The antibody Fv covered a patch of loops and strands on (R)-mandelonitrile lyase from Granulicella tundricola, where nonpolar side chains lay among charged ones. VH mostly faced a stretch near the target's C-terminus, and VL mostly one near its N-terminus.

Target: MEIKRVGSQASGKGPADWFTGTVRIDPLFQAPDPALVAGASVTFEPGARTAWHTHPLGQTLIVTAGCGWAQREGGAVEEIHPGDVVWFSPGEKHWHGAAPTTAMTHLAIQERLDGKAVDWMEHVTDEQYRR

Starting Fv: VH: QVQLVQSGAEVKKPGASVKVSCKAFGYTFTDYFIHWVRQAPGQGLEWVGWIFPGSGETNYAQKFQGRVTMTRDTSISTAYMELSRLRSDDTAVYYCARLADDYDDRDIWGQGTMVTVSS VL: DIQMTQSPSSVSASVGDRVTIACRASESIPWFFNWYQQRPGKAPQLLIYALDLLASGVPSRFSGSGSGTDFTLTINSLQPEDFATYYCQQFLSSPRTFGGGTKLEIK

Predicted complex (target, then binder):
């Protein structure tokens, strides 16, 4: 049994290559071999969001605070709230972030397949973000 | 299987331009960033920039802003890097690569293109 | 730009030796940090990603460690194929930056 205490792992900023706006990433866990699952808590300031991206084995978001927006390619922008669980299927191009005026925090959980957990793509433009 | 194949070596005079090509095989070209990294003889690695072929979005290191242009032709799965107003200190091997990103253990490098700038 | 300062610039060692290579960043890097190996005349190859995860096919004699601004690559029991140049790289911010390299030579 391993307990990772809150505050024991350094926070990081979201890299501008894959995030728009101000984002904080708080690592949670990386499972030891043979498991391949990892998780982080991600906090988005209003208007901040990921780039478009995919996960080879999908991604689970659990919204814990605020008001978020999420969209799959070809779908509508969906509003997400604390307690919501969002599932993105393997290979499904998507983005997520905060609503324009309210911050958002979610847990993100994904698995590596053949050493890869994510494929980052282009930034979400202001036009795409505003619908 | 998966590979990046670059155009051949170039010899240029100062003030000229060079355009290096990078053709992708064995994967969906439009889904992954192509980075350009150069290495002067006997020296370290220097990131030049990236292009995302699906959108054409680019990001250049400030040092190359105004002199570099990265483009692609999605119909032939080929990325290009053009460097203008060449100087002798631009002499380097230029690599195109799918670099390892966040939680990704897979990088794919082209064989490199030697660009020699001599007066 | 985030500066990556690598030391030593070169090291001479014998097969079987243990070698450590240090990399210091000008600001804190969470896990957006890789190590690369480059053999003479070849393109670089990913060695370690996300601070301490071995890339596919990399032998367990390689290990990465560190946090904040200070990172270490360790090679236990050097083998003949390990004589190469090693680079650290950050990708927290653009531009991506590499350390100056550490050339590992046969003593």

All structures and binding effects here were computed, and none was measured. Numbering is sequential along each chain, not by an antibody scheme. Binder residues are marked VH or VL, and unmarked residues are the target's.

## Variant 1: VH 32 and VL 31

The swaps were Y to H at VH position 32, which had touched D119, and W to Y at VL position 31, which had covered I25 and P27. Predicted affinity hardly moved, so the starting design remained the current lead. The histidine only grazed K116 and D119, and the tyrosine kept P27 alone, apparently at little net cost.

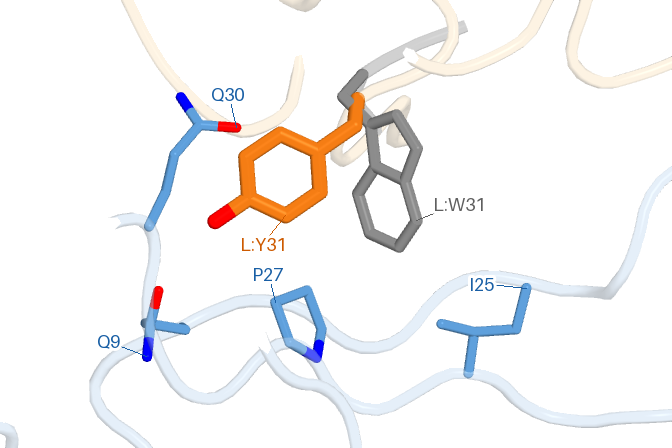
W to Y at VL position 31, with the old side chain gray, the new one orange, and target Q9, I25, P27 and Q30 blue. Only one of the repeated predictions is pictured each time, with dashes for its possible hydrogen bonds; the description keeps to bonds found in a majority of the models.

## Variant 2: VL 31 and 96

W to L at VL position 31 removed the ring over I25 and P27, while R to Y at VL position 96 replaced an arginine that brushed W18. The pair was expected to reduce affinity and was dropped. The leucine met P27 and Q30, and the tyrosine hydrogen-bonded to D17. Losing the I25 contact, along with VH F33's hold on W120 and M121, may have outweighed the gains.

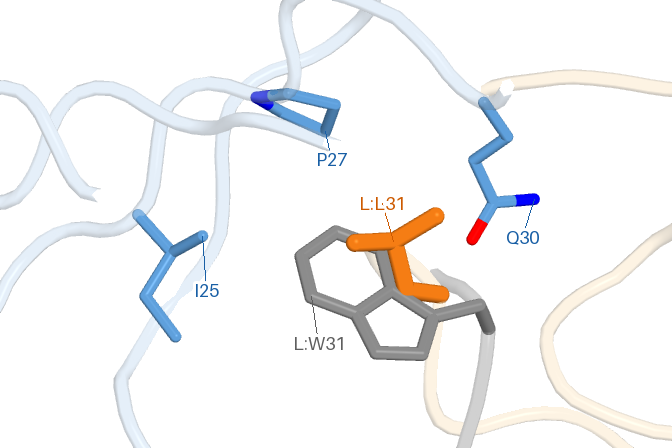
W to L at VL position 31, near I25, P27 and Q30.

## Variant 3: VH 101 and VL 92

This variant combined D to N at VH position 101, against W18, with L to V at VL position 92, against K13 and P15. It was expected to enhance affinity and became the current lead. The asparagine kept W18, and the valine kept only K13. No new contact explained the gain, though removing a charge beside a tryptophan may have eased desolvation.

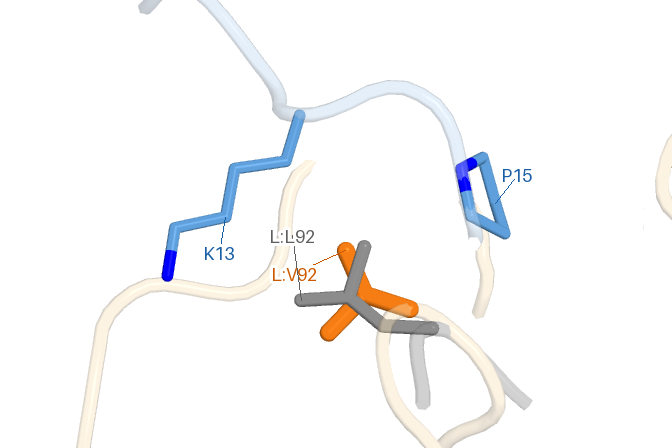
L to V at VL position 92, beside K13 and P15.

## Variant 4: VH 52 and 101

F to R at VH position 52 replaced a ring lying on M121 and E122, and N to K at VH position 101 replaced a W18 contact. The swaps were expected to reduce affinity sharply and were discarded. The arginine hydrogen-bonded to the M121 backbone, and the lysine left W18 for a salt bridge with D119. VH F33 lost W120 and M121, suggesting that polar bonds compensated poorly for nonpolar contact.

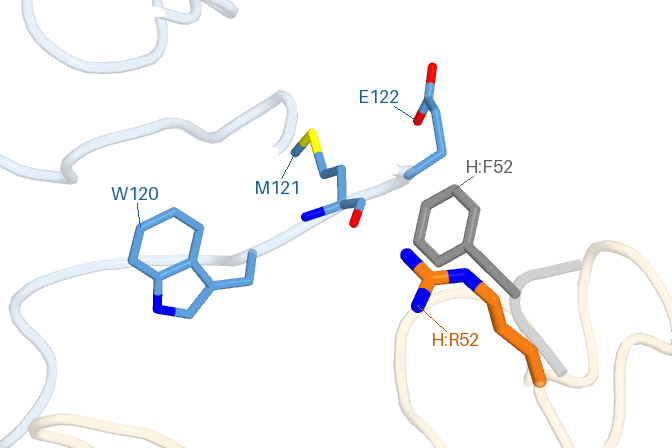
F to R at VH position 52, with W120, M121 and E122.

## Variant 5: VH 57 and 104

Two acids became amides: E to Q at VH position 57, a hydrogen-bond partner of H123, and D to Q at VH position 104, which touched K116 near the similarly acidic D119. With affinity expected to stay about level, the current lead stood. VH Q104 hydrogen-bonded to D119 and the V118 backbone, but VH Q57 lost the bond to H123's side chain. These effects may have cancelled.

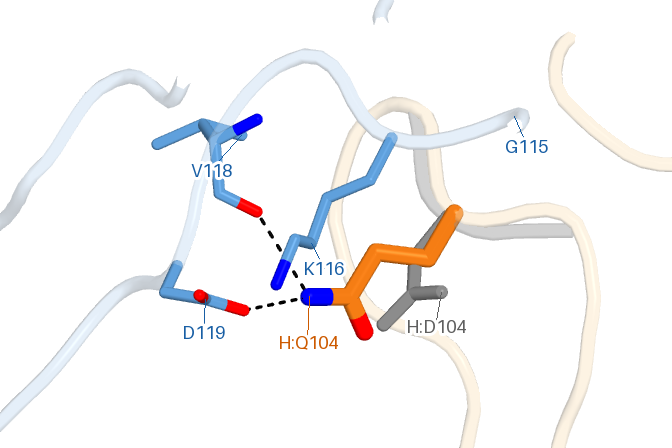
D to Q at VH position 104, among G115, K116, V118 and D119.

## Variant 6: VL 32 and 53

F to W at VL position 32 enlarged the ring against P15, W18 and I25, and L to T at VL position 53 shortened a side chain touching R112. Little change in affinity was predicted, and neither was kept. The tryptophan held those contacts and added a hydrogen bond to the K13 backbone. The threonine lost R112, and hydrogen bonds disappeared elsewhere, perhaps offsetting that addition.

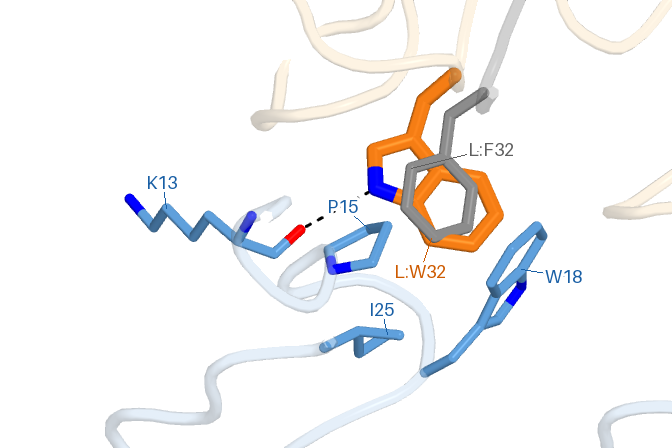
F to W at VL position 32, with K13, P15, W18 and I25.

## Variant 7: VH 50 and 101

W to R at VH position 50 replaced a residue that hydrogen-bonded to D17 and touched H123. It came with N to M at VH position 101, beside W18. Together they were expected to reduce affinity, leaving the current lead in place. The arginine formed a salt bridge with D17, and the methionine reached W18, D119 and W120. However, the H123 contact and VH N59's bond to D17 vanished, so the original neutral partners may have fitted better.

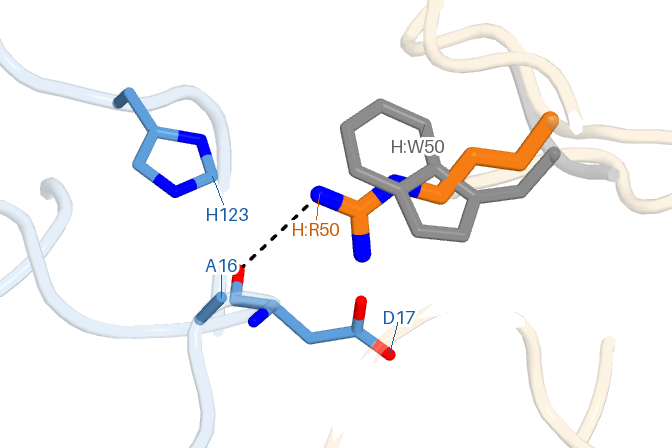
W to R at VH position 50, near A16, D17 and H123.

## Variant 8: VH 103 and VL 49

The swaps were Y to K at VH position 103, which hydrogen-bonded to Q30 and the A117 backbone, and Y to E at VL position 49, which bonded to the G115 backbone. Expected to reduce affinity, they were set aside. The lysine kept Q30 but lost A117 and sat near R112, probably meeting repulsion. The glutamate found no lasting partner.

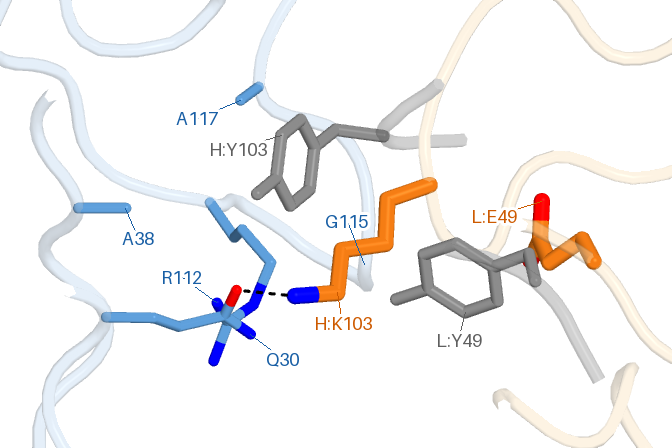
Y to K at VH position 103 and Y to E at VL position 49, with Q30, R112, G115 and A117.

## Variant 9: VH 52 and VL 31

F to L at VH position 52, over M121 and E122, accompanied W to Y at VL position 31, over I25 and P27. This combination was expected to reduce affinity greatly and was rejected. The leucine kept both neighbors and the tyrosine only P27, while VH F33 again lost W120 and M121. Since variant 1 tolerated the tyrosine, suspicion fell on the leucine, though it was never tested alone.

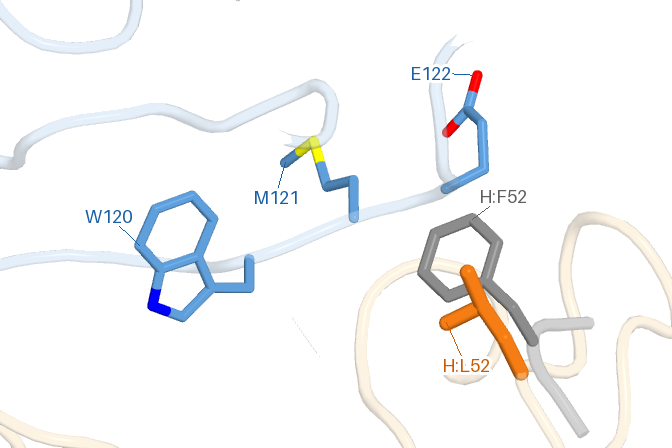
F to L at VH position 52, beside W120, M121 and E122.

## Variant 10: VH 105 and VL 91

D to L at VH position 105 changed a residue bonded backbone to backbone with G115, and F to L at VL position 91 removed a ring against W18. A large reduction in affinity was expected, so neither was retained. VH L105 touched D114, G115 and K116 without that bond. VL L91 still met W18, but VH N101 and VH D102 no longer did, hinting that CDR-H3 had shifted unfavorably.

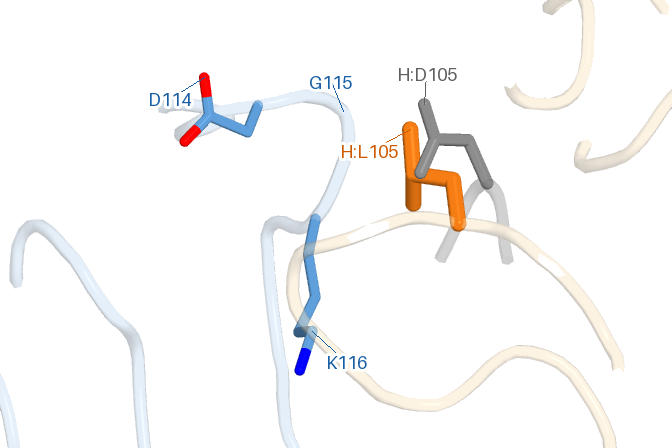
D to L at VH position 105, along D114, G115 and K116.

## Variant 11: VH 100 and VL 30

A to S at VH position 100, which had no stable contact, was paired with P to I at VL position 30, which touched G12. The result was expected to enhance affinity and took over as the current lead. The serine stayed unengaged, while the isoleucine spanned G12, I25 and P27. That extra hydrophobic contact was the likelier cause, although the swaps were not separated.

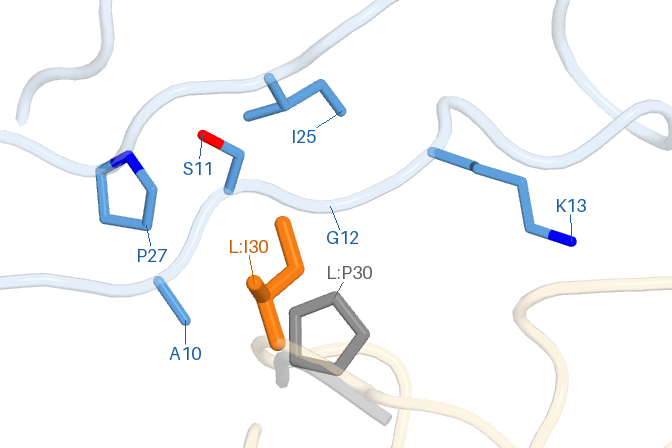
P to I at VL position 30, facing G12, I25 and P27.

## Variant 12: VH 104 and VL 93

D to S at VH position 104 removed the acid by K116 and D119, and S to D at VL position 93 added one where no firm contact existed. Affinity was expected to be about the same, and the current lead stayed. VL D93 formed a salt bridge with K13, while VH S104 merely skimmed G115 and K116, possibly an even trade.

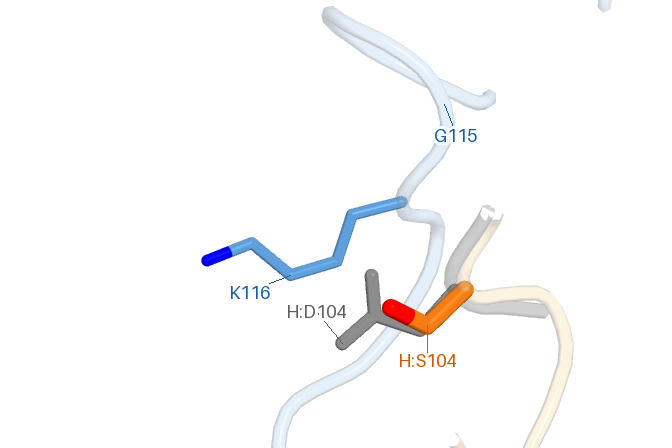
D to S at VH position 104, near G115 and K116.

## Variant 13: VH 32 and VL 91

Y to N at VH position 32 replaced a tyrosine that now hydrogen-bonded to K116 and touched D119. F to M at VL position 91 replaced a ring only brushing P15 and W18. The variant was expected to enhance affinity slightly and became the current lead. The asparagine had no persistent contact and the methionine remained marginal, so any benefit was probably indirect, perhaps through VL R96's new salt bridge with D17.

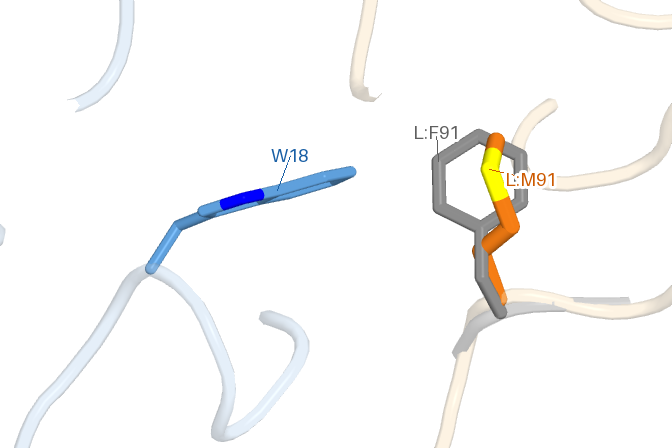
F to M at VL position 91, beside W18.

## Variant 14: VL 30 and 92

I to S at VL position 30 shrank the side chain covering A10, G12, I25 and P27. V to M at VL position 92 lengthened one loosely touching K13, P15 and A16. Predicted affinity was essentially unchanged, and both were left out. Each new residue made only glancing contact. A new salt bridge between VH D104 and K116 may have compensated, or the isoleucine mattered less than variant 11 suggested.

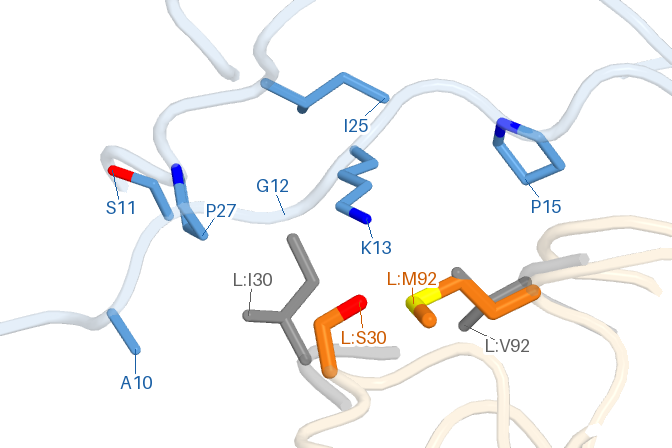
I to S at VL position 30 and V to M at VL position 92, with A10, G12, P15, I25 and P27.

## What the predictions favored

The best design was variant 13, which also carried the swaps from variants 3 and 11. Together they were expected to enhance affinity greatly over the start.

Final Fv: VH: QVQLVQSGAEVKKPGASVKVSCKAFGYTFTDNFIHWVRQAPGQGLEWVGWIFPGSGETNYAQKFQGRVTMTRDTSISTAYMELSRLRSDDTAVYYCARLSNDYDDRDIWGQGTMVTVSS VL: DIQMTQSPSSVSASVGDRVTIACRASESIIWFFNWYQQRPGKAPQLLIYALDLLASGVPSRFSGSGSGTDFTLTINSLQPEDFATYYCQQMVSSPRTFGGGTKLEIK

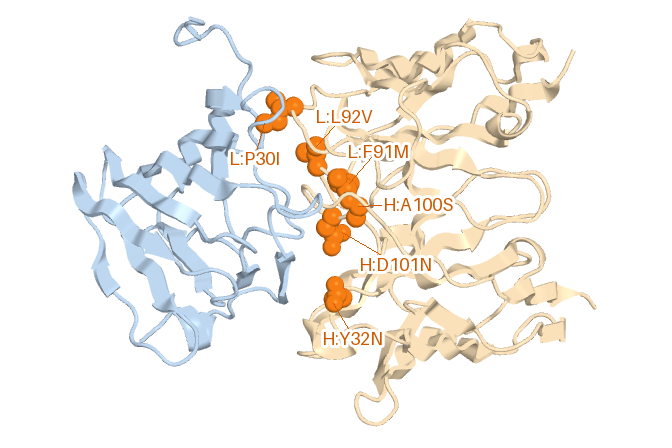
The final complex, with the target pale blue, the binder pale orange and side chains differing from the start as orange spheres.

The predictions favored aromatic rings over the W120 to E122 strand, supplied by VH F33 and VH F52. They also favored keeping VH W50 at D17, VH Y103 at Q30 and A117, and VH D105's backbone bond to G115. Near W18, a small neutral amide appeared to suit VH position 101, and VL position 32 accepted either ring tried. VL I30 and VL W31 covered I25 and P27, though neither seemed indispensable.

Because swaps came in pairs, these assignments remained inferences. The changes to avoid were replacing those VH rings with charged or smaller side chains and disturbing the CDR-H3 backbone. An added salt bridge or hydrogen bond was no reliable sign of higher predicted affinity.